The target is a SinR family protein from Microbacteriaceae.

Target sequence: MAKYLLSYDLSSPVRNYDDLIKHLESTYGADGHVLESVWLIDSQDSIGDVRDAAREFIDANDKLMVVALKENVGHRWATANLDSVSRWFKGH

Starting antibody Fv, numbered sequentially along each chain: VH: QVQLLESGGKLVKPGGSLRLSCAASGFTFNDFNMIWIRQAPGKGLEWISYIFRGSTYAIYADSLMGRFTISRDNAKNSLYLQMNSLRTEDTAVYYCARRPFGALRYSDDGSNAEHWGQGTLVTVSS VL: DIVMTQSPLSLPVTPGEPASISCRSSQSLHYSEGYYLLEWYLQKPGQSPQLLIYLASNRLSGVPDRFSGSGSGTDFTLKISRVEAEDAGVYYCMQYRFGRMTFGGGTKVEIK

A model of the two together, with the target as the first chain:
Amino acid sequence: MAKYLLSYDLSSPVRNYDDLIKHLESTYGADGHVLESVWLIDSQDSIGDVRDAAREFIDANDKLMVVALKENVGHRWATANLDSVSRWFKGH
Amino acid sequence: QVQLLESGGKLVKPGGSLRLSCAASGFTFNDFNMIWIRQAPGKGLEWISYIFRGSTYAIYADSLMGRFTISRDNAKNSLYLQMNSLRTEDTAVYYCARRPFGALRYSDDGSNAEHWGQGTLVTVSS
Amino acid sequence: DIVMTQSPLSLPVTPGEPASISCRSSQSLHYSEGYYLLEWYLQKPGQSPQLLIYLASNRLSGVPDRFSGSGSGTDFTLKISRVEAEDAGVYYCMQYRFGRMTFGGGTKVEIK
């Protein structure tokens, strides 16, 4: 299992972005949707597989990044007005 | 060699239900996205649904309005289409097909290429 | 949904002569870095469809070099430089942006 941060900039309002959101929820879990455009992911898929799966639901004008998270550090996050990140790490 | 074999097509009455199966062999089923496509007699091709590799997520053509459900059993190398509330316009040959994972992941030797089954005929008639 | 418009609907061709099939999409099929999410299929009589061209211009392994795909954006073309009898059938273009697939209406190529 590896942990990732996935984030996107979506430049077009289309129903196809609903499919992106539903894909991420059903594949990785809705609890990882920590900000409007930011997801925490725990998966056995490679970072390239995570990117390419999400890429099927976006177009050339949209931007997507996936970053691997380092494990086993004492302080893994700092947040303001947000408790979903701490809940996610406690469950993953 | 890659093989996909659809089964379960038969005559059903309008309003009825039917489950189609697609048996896969000759490739690593879990590595591929899977789709259903249909072709009414004398008509063109119409995509029905898409199910993601190893995922529970699926998408459907809007015209189906929730009447059909795609599923897969990776342990049995099998794809399914559950069809409910069947109408005469659902009469068609139904194909299953594999799709490469990743839009740009085609290989030179065709090992990650799409492949279609031979189809199974569903007839919806009184 | 992205609408695919194919022309002509029927294309009678003398063996040995060229054929050209047009496909137009209602939206750009651009994916990234010059790649377009457009495929060409041939359905021979009594058979299931088979892929000929992927990513608009790449021939699948085993497809004869008389087939070529070209185009960009919304306008795409399949050409057969010298039609043979085995090329008879219905040709379809297909797009798959956003994981949602739509086919063109088909072009029936008939050998005269």

All structures and binding outcomes here are computed predictions, not experimental measurements.

Design 1 makes VH Y57H and VL R97Y. The tyrosine hydrogen-bonds to target D19 and lies against K22, H23 and F57, while the arginine forms a salt bridge with target D59. The pair is predicted to be tolerated, without gain, so the starting Fv remains the baseline. The histidine keeps target K22 and H23, and the new tyrosine meets target D59 and hydrogen-bonds to the A60 backbone, perhaps offsetting the losses.

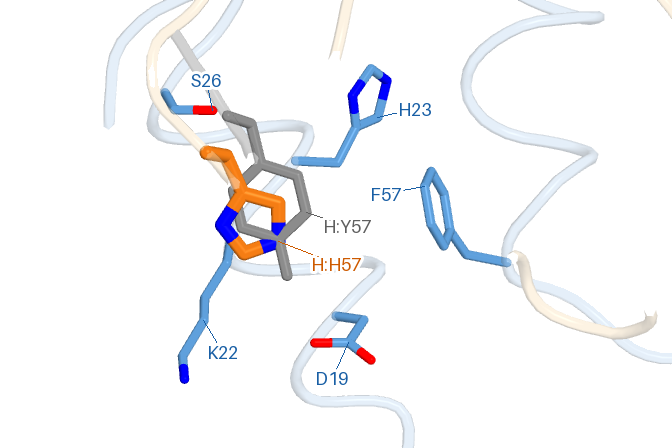
VH Y57H near target D19, K22 and H23, with the old side chain gray, the new orange and target residues blue. Each close-up shows one of several predicted models, with close polar atoms joined by dashes; a bond that most other predictions lack is treated as absent in the text.

Design 2 combines VL Y31W and R100M, replacing a hydrogen-bond partner of target R55 and a salt-bridge partner of target D19. It is expected to be a far weaker binder. No reliable pose emerges; the lost charge pair or the bulkier ring could be responsible.

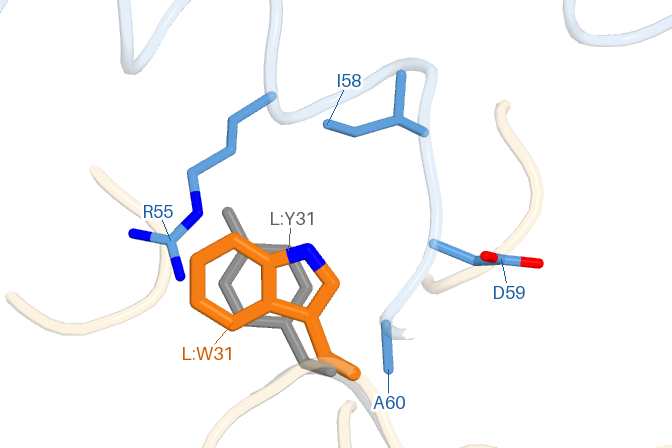
VL Y31W overlaid on the earlier pose, near target R55 and A60.

Design 3 introduces VH F52P and VL L37S. The phenylalanine rests against target H23, A53 and F57; the leucine has no consistent contact. The mutations are predicted to be severely damaging. The binding geometry is uncertain, but proline removes an aromatic surface and may distort CDR-H2.

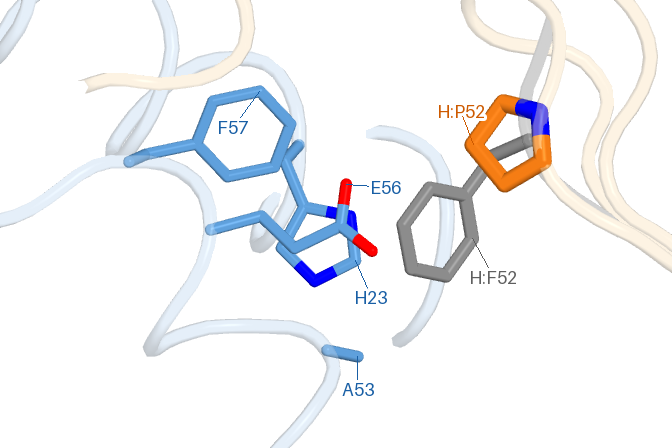
VH F52P overlaid on the earlier pose, near target H23, A53 and F57.

Design 4 tests VH Y57N and F101N. The tyrosine covers target D19, K22, H23 and F57, and the phenylalanine covers target D49, D52 and A53. This is expected to reduce affinity sharply. The Fv cannot be placed reliably, possibly because small polar amides replace broad rings against the target's helices.

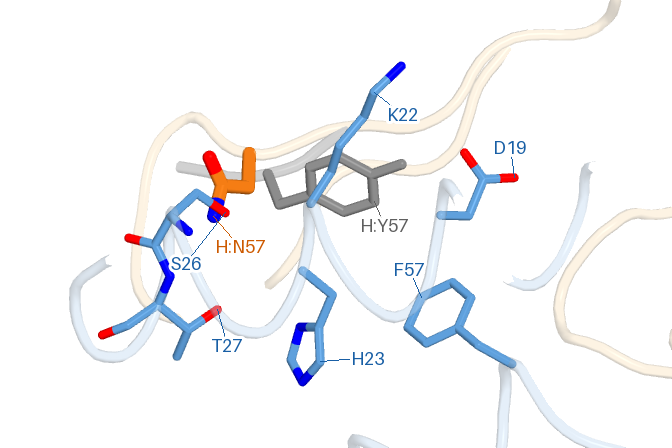
VH Y57N overlaid on the earlier pose, near target D19, K22 and H23.

Design 5 makes VH F52Y, VH Y57F and VL G99V. Both original rings touch target H23 and F57, while the glycine grazes target E56. The set is predicted to strengthen binding and becomes the baseline. VH Y52 trades target F57 for T27, and VH F57 trades target D19 for S26. VL V99 sits against target E56 and F57, with a backbone hydrogen bond to E56. Elsewhere, VH N33 and Y50 lose their hydrogen bonds to target E56, and VL R97 exchanges its salt bridge for a bond to the target I58 backbone. Better packing may outweigh the polar losses.

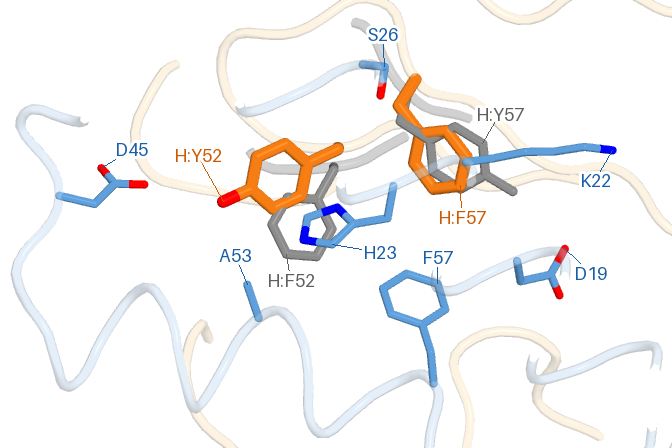
VH Y57F and F52Y among target K22, H23, S26, A53 and F57.

Design 6 pairs VH S55I with VL Y31L. The serine now has no stable contact, whereas the tyrosine lies against target R55 and hydrogen-bonds to it. A much weaker binder is expected. There is no dependable pose, though leucine may lack the flat face that suits an arginine neighbor.

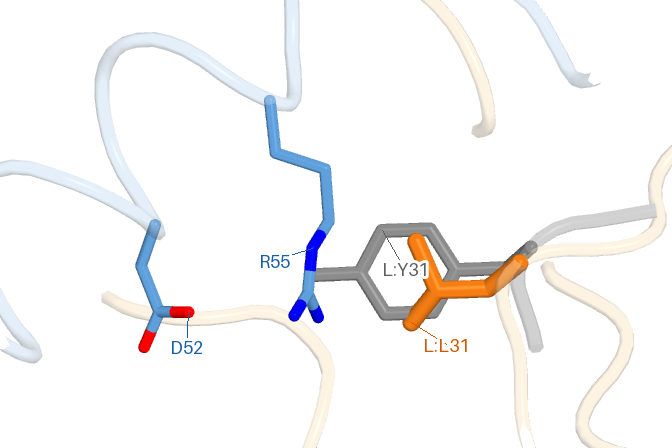
VL Y31L near target D52 and R55.

Design 7 changes CDR-L1 with VL H30L and S32T. The histidine touches target A60, and the serine skims target R55. These mutations are predicted to be helpful and are carried forward. The partners stay the same, so the contacts do not explain the gain, although leucine may better match alanine's nonpolar methyl group.

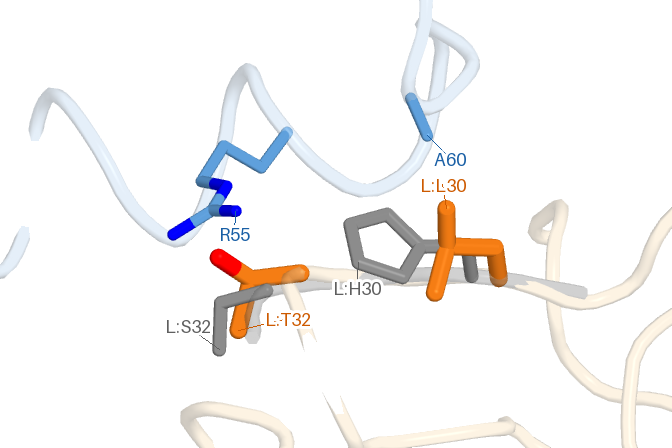
VL H30L and S32T beside target R55 and A60.

Design 8 carries VH Y52I, R53Y and F101N. The tyrosine contacts target H23, T27 and A53, the arginine bridges to target D45 and D49, and the phenylalanine meets target D49 and A53. Together they are predicted to weaken binding greatly. No trustworthy pose results; losing both aromatic packing and a positive charge at an acidic patch is a plausible cause.

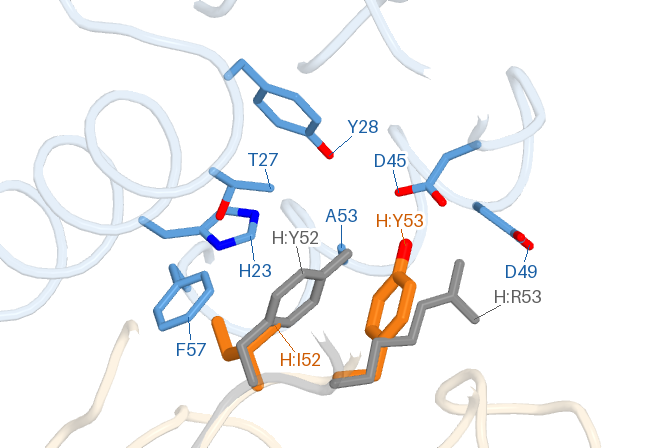
VH Y52I and R53Y overlaid on the earlier pose, near target H23, D45 and D49.

Design 9 makes VH Y52A and VL F98M. The tyrosine adjoins target H23, T27 and A53, and the phenylalanine adjoins target N16, F57, I58 and D59. The change is predicted to be very harmful. Alanine makes no lasting contact, and methionine reaches only target R15. VH links to target D49, S26 and R15 also disappear, suggesting that one or both rings help seat the Fv.

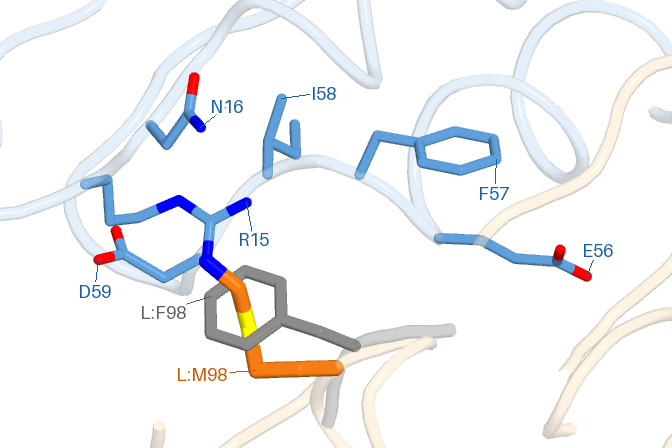
VL F98M near target R15, F57, I58 and D59.

Design 10 introduces VH I59L and VL Y31F. The isoleucine only brushes target D19; the tyrosine packs against and hydrogen-bonds to target R55. The pair is expected to enhance affinity and joins the baseline. VH L59 settles against target D19, and VL F31 still contacts target R55, suggesting that the ring matters more than its hydroxyl. The gain comes despite the loss of VH D62's salt bridge to target R15, VL R97's bond to the target D59 backbone and VL F98's contact with target N16.

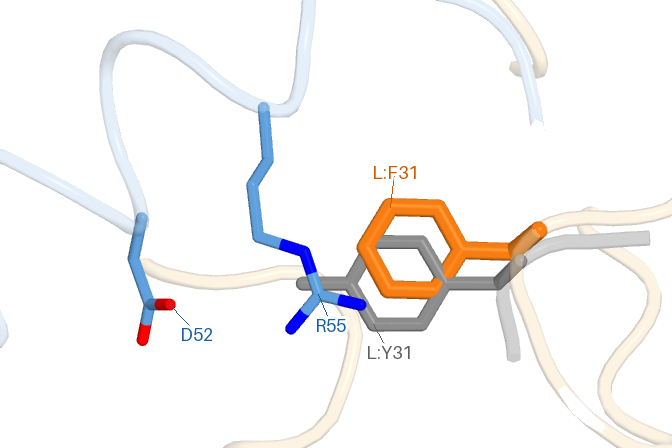
VL Y31F near target D52 and R55.

Design 11 tests VH G110D and VL L60A, where neither original residue consistently touches the target. It is expected to be a weaker binder. The replacements make no stable contact either, leaving the decline unexplained.

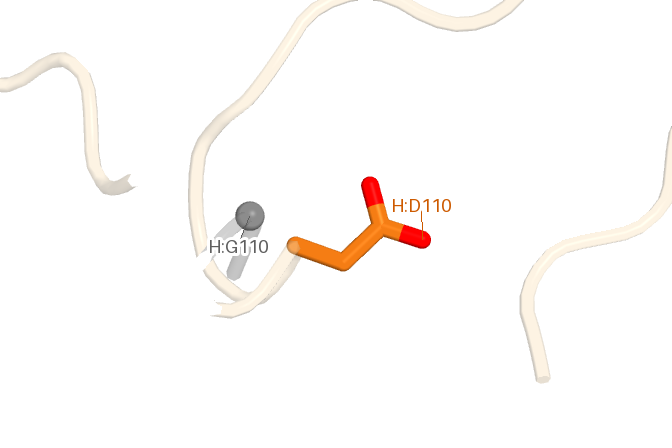
VH G110D, with no target residue close enough to draw.

Design 12 combines VH G102E with VL F31Y and F98V. The glycine grazes target D52 and E56, VL F31 meets target R55, and VL F98 meets target R15, F57, I58 and D59. The combination is predicted to be highly damaging. With the pose unresolved, possible causes include repulsion between acidic side chains and the lost CDR-L3 ring.

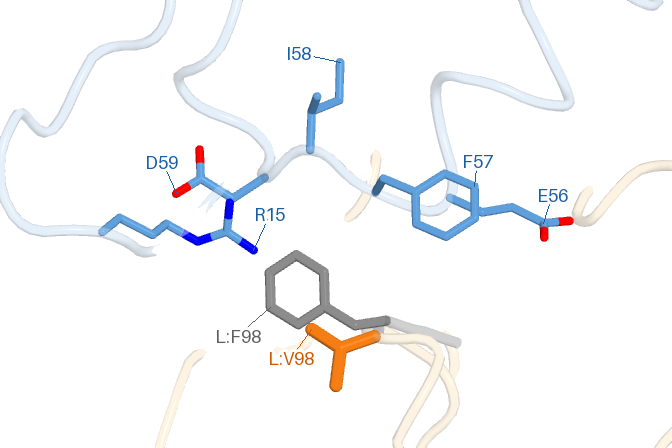
VL F98V overlaid on the earlier pose, near target F57, I58 and D59.

Design 13 makes VH Y50R and Y52W. The first tyrosine lightly touches target E56 and F57; the second lies against target H23, T27 and A53. These mutations are expected to reduce affinity substantially. Arginine gains a salt bridge to target E56, but tryptophan contacts only target F57, and VL F98 loses target D59. The larger ring may fit poorly, or the arginine may shift the interface.

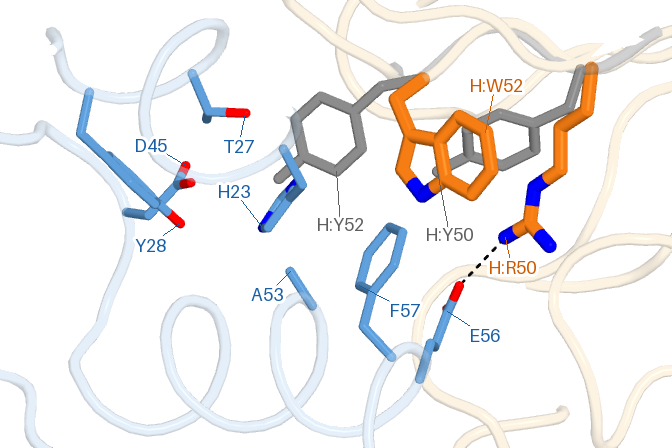
VH Y52W and Y50R near target H23, T27, E56 and F57.

Design 14 pairs VH T56Q with VL R97N. The threonine hydrogen-bonds to the target S26 backbone; the arginine bonds to the target I58 backbone and touches D59. The pair is predicted to be advantageous and is retained. Neither new residue holds a contact, but VH F57 reaches target D19, and the backbones of VH G102 and A103 hydrogen-bond to target E56. The benefit may therefore come indirectly, from repositioned loops.

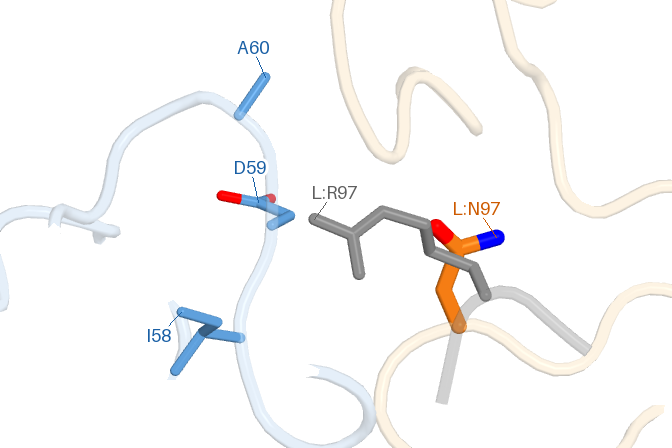
VL R97N near target I58, D59 and A60.

Design 15 introduces VH G102D with VL F98L and V99A. The glycine backbone bonds to target E56, the phenylalanine covers target F57, I58 and D59, and the valine touches target E56 and F57. This is predicted to weaken binding severely. No reliable complex forms in the prediction; aspartate may repel target E56 while the smaller side chains leave gaps.

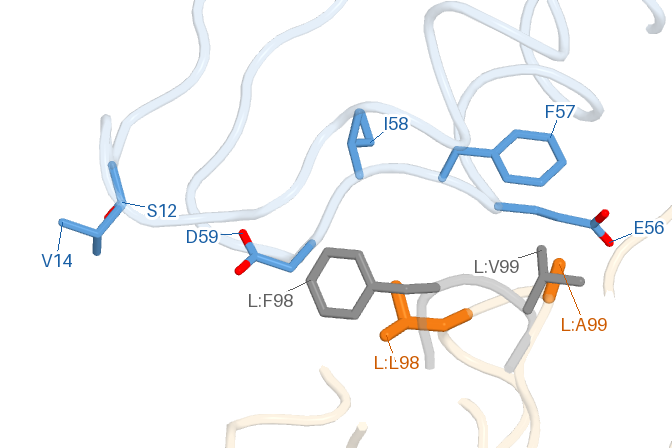
VL F98L and V99A near target E56, F57, I58 and D59.

The best overall is design 14, which has a confidently modelled interface and is expected to be a far stronger binder than the starting Fv. It carries VH F52Y, T56Q, Y57F and I59L, and VL H30L, Y31F, S32T, R97N and G99V.

Final sequence: VH: QVQLLESGGKLVKPGGSLRLSCAASGFTFNDFNMIWIRQAPGKGLEWISYIYRGSQFALYADSLMGRFTISRDNAKNSLYLQMNSLRTEDTAVYYCARRPFGALRYSDDGSNAEHWGQGTLVTVSS VL: DIVMTQSPLSLPVTPGEPASISCRSSQSLLFTEGYYLLEWYLQKPGQSPQLLIYLASNRLSGVPDRFSGSGSGTDFTLKISRVEAEDAGVYYCMQYNFVRMTFGGGTKVEIK

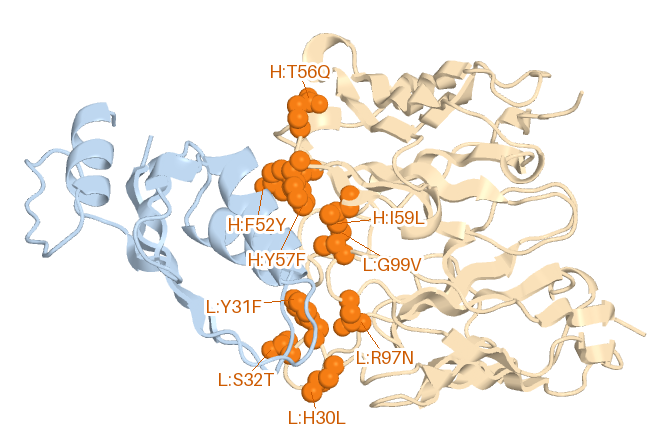
The final complex, with the target pale blue, the binder pale orange and side chains that differ from the start as orange spheres.

The predictions favor aromatic packing: VH Y52 and F57 around target H23, VH F101 against target D49 and A53, VL F31 against target R55, and VL F98 along target F57 to D59. Aliphatic side chains suit VH 59, VL 30 and VL 99. Positive charge complements the acidic patches, with VH R53 at target D45 and D49, VH R105 at target D49 and D52, and VL R100 at target D19. The backbone of VH G102 and A103 engages target E56.

They disfavor replacing those rings with nonaromatic residues, tryptophan at VH 52 or VL 31, acidic residues at VH 102, and removing the charge of VH R53 or VL R100. Every design changes several residues at once, so each single-position preference remains an inference.